Our target is a phage transcriptional protein from Gammaproteobacteria: MTAQPTQINLLNHHAAKRLRQLREQMALSRPKFADLLGIPPTTIKNYELGYREIGGGLFLLIANHPDLKQHIDWLLTGQAPSQIAEA

Our starting binder is a nanobody of 122 residues: QVQLVESGGALVQPGGSLRLSCAASGFTSVDYIMRWYRQAPGKEREWVAGINTRLGSTSYEDSVEGRFTISRDDARNTVYLQMNSLKPEDTAVYYCTKRDARPPPGSGLDYWGQGTQVTVSS

Computed backbone of the complex, before any changes:
Amino acid sequence: MTAQPTQINLLNHHAAKRLRQLREQMALSRPKFADLLGIPPTTIKNYELGYREIGGGLFLLIANHPDLKQHIDWLLTGQAPSQIAEA
Amino acid sequence: QVQLVESGGALVQPGGSLRLSCAASGFTSVDYIMRWYRQAPGKEREWVAGINTRLGSTSYEDSVEGRFTISRDDARNTVYLQMNSLKPEDTAVYYCTKRDARPPPGSGLDYWGQGTQVTVSS
């Protein structure tokens, strides 16, 4: 099925929720998360709240960040690494 | 077996202070993330504050910044939330959660406490 504008909007909506989950699960405020990535905090806010579609530049920054790159597949697809829970 | 126990919740007057504790047992990771959440009746649970030891940072939601301070005592495996200038809107059950900082958010285990009630009322 070819992606349509409404499907892209739905995919972005879910990715925006996962972006917020990532930031909060890392215990980072928007300013500190933005500083980690070298972008304005307002950009993070606009992505998380859906005011702006997430730009590919954010995904590139995360994919190339040593502390964040392990999260890129989950951020893009919602699929966690296949793994039994371990303490 | 990992267990988290919150304590320190009480009834206080507006402007008062409380210190919450989150004591962990069975958790041994040196790189951890600990977060405080709160949930008032009929409302969604909201993130309040957290510490990320891998990144060396503490962070706060805007509504509590300047009033709440998170700190830790690793020898007692305990994290604290000092809450000053309390307001009625801070009334909620406060939960701590802790996880190893290494696994991505979609994997690994988040451990949760049972919660401690904070009530700010005259």

The site centers on a target loop, Ala27 to Ser29, and the helices on either side. The nanobody's CDR2 lies along this stretch, hydrogen bonding to its backbone, and also reaches target Asp67. CDR1 and framework Trp47 rest against target residues between Glu24 and Ser29, while CDR3 meets a patch that includes target His71 and Trp74. Numbering runs sequentially along each chain and follows no antibody scheme. Every structure and outcome here is computed, and none has been checked by experiment.

We begin with R35T in CDR1, where the binder's arginine lies against target Gln25 and Ala27. Following this replacement, the binder is predicted to hold the target more tightly. The threonine only grazes Ala27, and binder Pro105 loses its packing on target Leu22 and His71, so the contacts alone don't explain the gain. Perhaps a long, charged side chain is costly to accommodate here. We carry R35T forward.

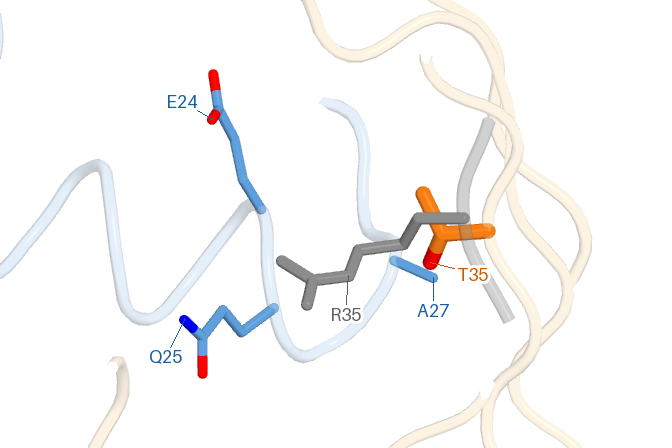
R35T is shown beside target Glu24, Gln25 and Ala27, with the old side chain in gray, the new one in orange and the target's residues in blue. Only one of the repeated predictions is pictured each time, with dashes for its possible hydrogen bonds; the text follows the consensus of the predictions, so the two can differ.

Now consider N52D in CDR2. The binder's asparagine makes a hydrogen bond to the backbone of target Met26. The predicted effect of this replacement is to weaken binding relative to the best design so far. The variant cannot be placed reliably on the target, so we have only chemistry to go on. Aspartate has nearly the same shape as asparagine but cannot donate a hydrogen bond, and its charge would probably sit poorly beside a backbone carbonyl.

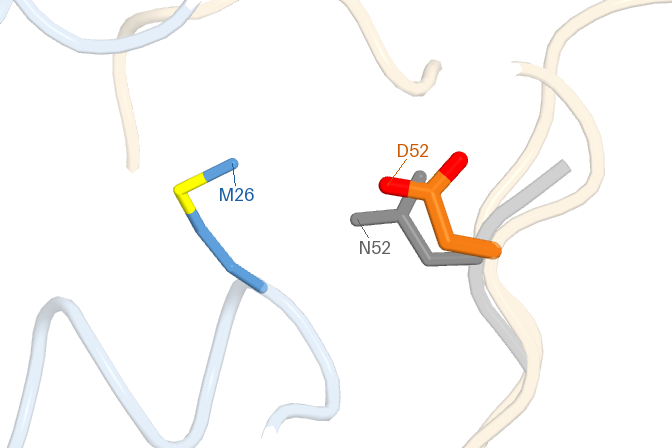
N52D is laid onto the earlier design's pose, next to target Met26.

S59F changes a CDR2 serine that hydrogen bonds to the backbone of target Ala27 and Ser29 and nestles against Leu28 and Ser29. With phenylalanine there, the binder is expected to bind far less tightly. No trustworthy pose emerges. The replacement removes the hydroxyl and adds a large ring, plausibly where the chains come too close to admit one.

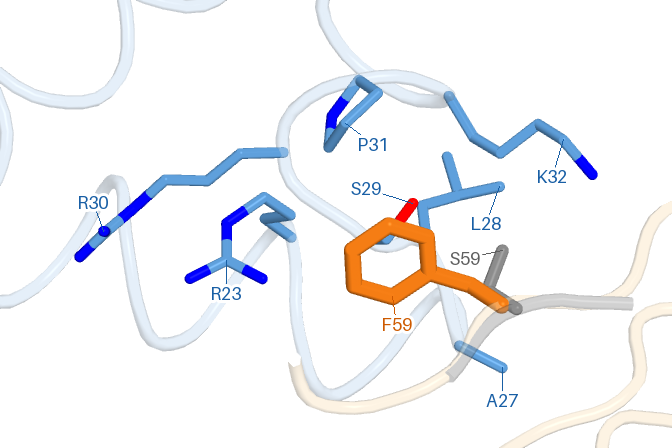
S59F is overlaid on the earlier pose, with target Arg23 and Ala27 through Lys32.

Back in CDR1, T35V replaces the threonine that lightly brushes target Ala27. The modelled hold on the target is about the same, neither tighter nor looser. Valine does pack against Ala27, but the two side chains are similar in size and branching, which suggests that the hydroxyl matters little. We keep Thr35.

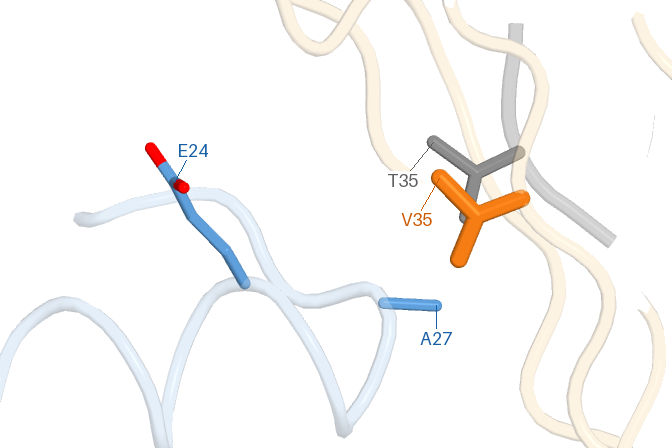
T35V is shown with target Glu24 and Ala27.

S59R puts an arginine in place of the serine that bonds to the backbone of the target loop. In simulations of the complex, this variant is predicted to bind far less favorably than the best design so far, and its position on the target is uncertain. Arginine can donate hydrogen bonds, but its donors lie at the end of a long chain, probably too far out to stand in for the serine hydroxyl.

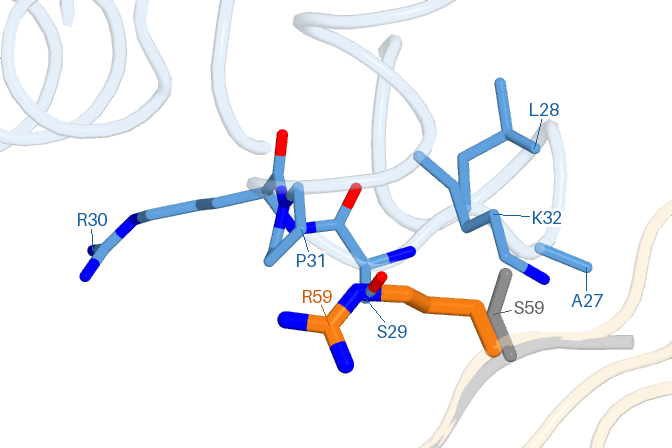
S59R is superimposed on the earlier pose, alongside target Ala27 through Lys32.

We move to CDR3 for R102H, where the binder's arginine makes only glancing contact with target Gln70. Following this replacement, the binder is predicted to bind about as tightly as before. The histidine has no lasting contact with the target. Neither side chain seems to contribute much, and Arg102 stays.

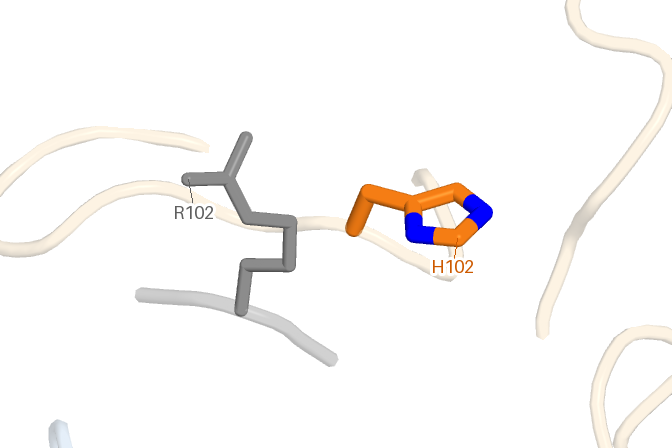
R102H is shown with the old binder laid onto the new pose, and no target residue is near enough to draw.

S57V changes a CDR2 serine that just reaches target Leu28. With valine there, the binder is expected to bind more tightly. The new side chain packs against target Leu28 and Lys32, although binder Leu55 loses its packing on target Leu36. A leucine and the hydrocarbon stem of a lysine offer a nonpolar surface, which valine probably covers better than serine can. The best design so far is now R35T+S57V.

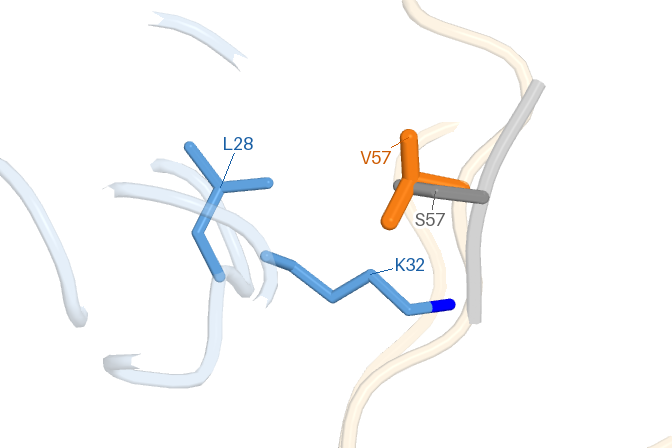
S57V is shown with target Leu28 and Lys32.

Nearby in CDR2, L55R replaces a leucine that rests against target Leu28 and Asp67. The computed hold on the target becomes looser. The arginine forms a salt bridge with Asp67, but the binder shifts, and neither position 55 nor Val57 packs on target Leu28 any longer. The new charge pair probably cannot repay that lost nonpolar contact, especially as Asp67 already had a partner in binder Arg54.

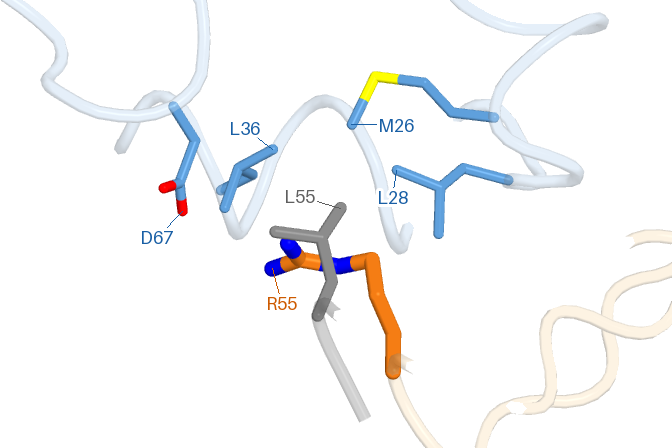
L55R is shown among target Met26, Leu28, Leu36 and Asp67.

G50I adds a side chain to a CDR2 glycine that makes faint contact with target Ala27. In simulations, this variant is expected to bind far less favorably than the best design so far. It yields no dependable structure, so the reason is an inference: glycine may leave room for the target loop to approach, and a bulky isoleucine would take that room away.

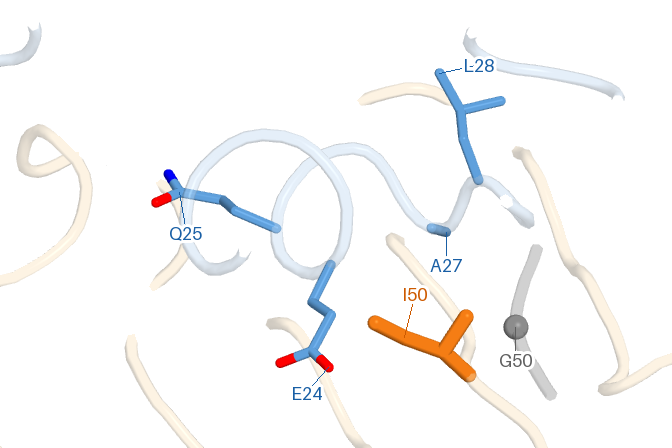
G50I is shown with target Glu24, Gln25, Ala27 and Leu28.

With S59K we return to the binder serine that bonds to the backbone of target Ala27 and Ser29. Following this replacement, the binder is predicted to bind much less tightly, and its pose is unresolved. Lysine is slimmer and more flexible than phenylalanine, yet the loss is again large. Taken with the arginine variant, this suggests that the position needs a small side chain that can hydrogen bond at close range.

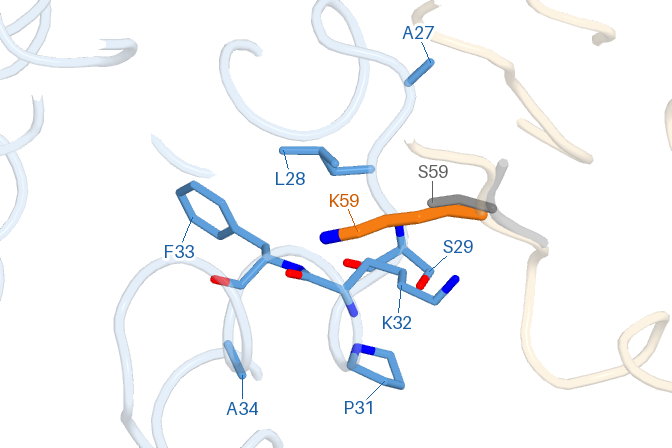
S59K is laid onto the earlier pose, near target Ala27 through Ser29 and Pro31 through Ala34.

T35M changes the CDR1 threonine, which at this stage skims target Glu24 and Ala27. What this replacement does to predicted binding is weaken it. Methionine packs against Ala27, but binder Trp47 loses its packing on target Glu24. A long side chain may disturb its neighbors here, which would fit both arginine and methionine faring worse than threonine while valine matches it.

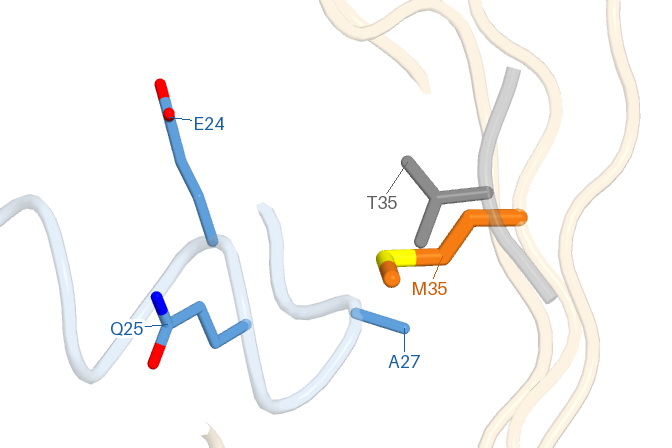
T35M is shown with target Glu24, Gln25 and Ala27.

Next is P105V in CDR3. In the best design so far, this proline rests against target His71. With valine in its place, the binder is expected to bind far more tightly. Val105 packs against target Leu22, Gln25, His71 and Trp74, and its backbone hydrogen bonds to His71. Proline restricts the backbone and has no amide hydrogen, so removing it may let the loop settle into this patch and form that bond. We carry P105V forward with R35T and S57V.

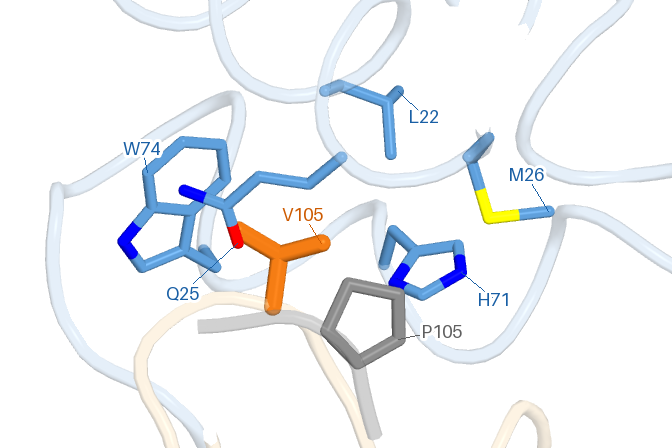
P105V is shown among target Leu22, Gln25, Met26, His71 and Trp74.

V105A shortens that valine, which touches target Leu22, Gln25, His71 and Trp74, to a single methyl group. The modelled hold is neither appreciably tighter nor looser. Alanine gives up Leu22 and Gln25 but retains the backbone bond to His71 and the packing on His71 and Trp74. The gain over proline therefore seems to owe more to the backbone than to valine's bulk. Val105 stays.

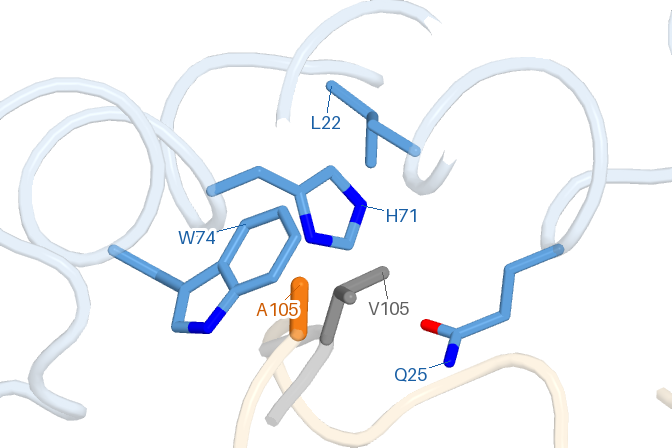
V105A is shown with target Leu22, Gln25, His71 and Trp74.

Farther along CDR3, D110L replaces an aspartate in marginal contact with target Gln25. In simulations, this variant is predicted to bind less favorably than the best design so far. Leucine engages Gln25 no better, and contacts change elsewhere. Binder Val105 gains packing on target Met26 and Asp67 and a backbone bond to Gln70, but leaves Leu22. Binder Leu55 and Pro104 lose their packing on target Asp67 and Pro81, respectively. The aspartate may help shape CDR3, though these mixed changes give no clear cause.

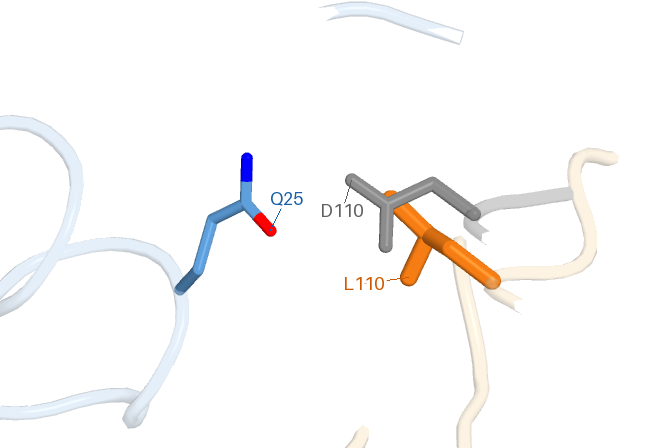
D110L is shown beside target Gln25.

T58I changes a CDR2 threonine whose backbone hydrogen bonds to target Lys32. Following this replacement, the binder is predicted to bind about as tightly as the best design so far. Isoleucine makes the same bond, presumably because a main-chain contact asks little of the side chain. We keep Thr58.

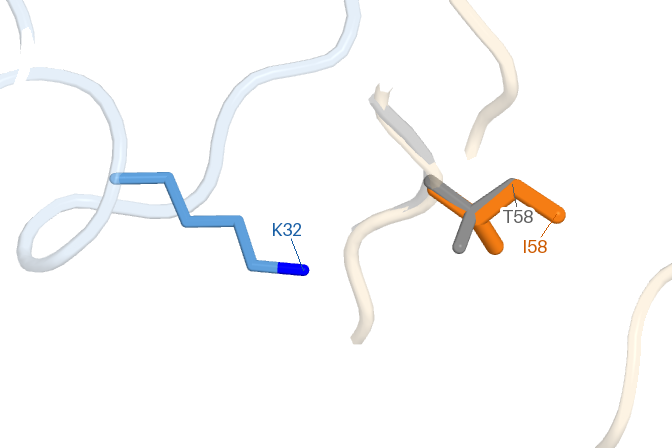
T58I is shown beside target Lys32.

R54H replaces the CDR2 arginine that forms a salt bridge with target Asp67. This leaves predicted binding roughly as it is. Histidine hydrogen bonds to Asp67, so a polar partner may be enough there. Binder Val57 also loses its packing on target Leu28 and Lys32 without an evident penalty, a caution against reading too much into any one contact. Arg54 stays.

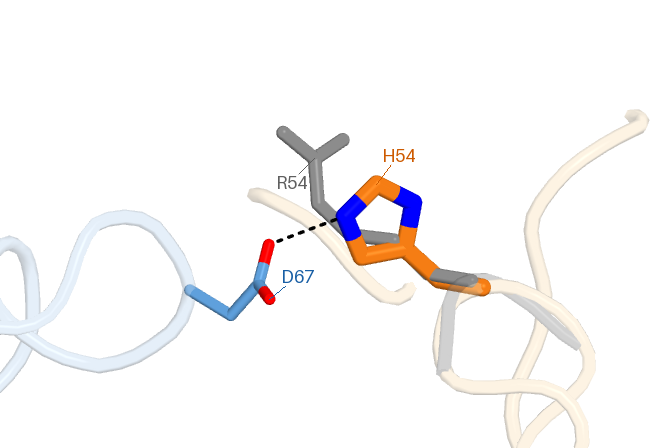
R54H is shown beside target Asp67.

The best design overall is R35T+S57V+P105V. It is predicted to bind far more favorably than the starting nanobody, and its interface is modelled with confidence.

Here is its sequence: QVQLVESGGALVQPGGSLRLSCAASGFTSVDYIMTWYRQAPGKEREWVAGINTRLGVTSYEDSVEGRFTISRDDARNTVYLQMNSLKPEDTAVYYCTKRDARPPVGSGLDYWGQGTQVTVSS

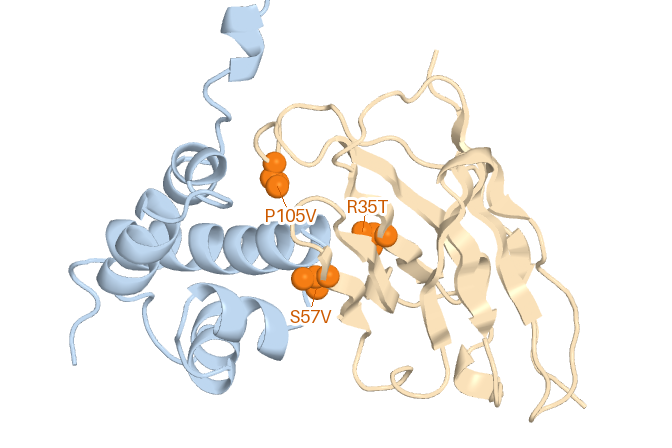
The whole final complex is shown with the target in pale blue, the binder in pale orange and the side chains of R35T+S57V+P105V as orange spheres.

So what does this target want from a binder? The predictions favor a close fit to its backbone from Met26 to Ser29. On the binder, that means a small hydroxyl side chain at Ser59, a neutral hydrogen bond donor at Asn52 and open space at Gly50, with Ile33 and Trp47 packing alongside. They favor nonpolar side chains at binder positions 55 and 57, near target Leu28, and a short threonine or valine at binder position 35. Either arginine or histidine at binder position 54 can partner target Asp67.

In CDR3, the predictions favor valine or alanine at position 105, where the backbone can bond to target His71 while the residue packs against His71 and Trp74. Binder positions 58 and 102 engage the target through their backbones in the final complex, and each tolerates the replacement tried. The choices to avoid in the binder are aspartate at 52, arginine at 55, long side chains at 35 and leucine at 110, and above all proline at 105 or bulk at 50 and 59.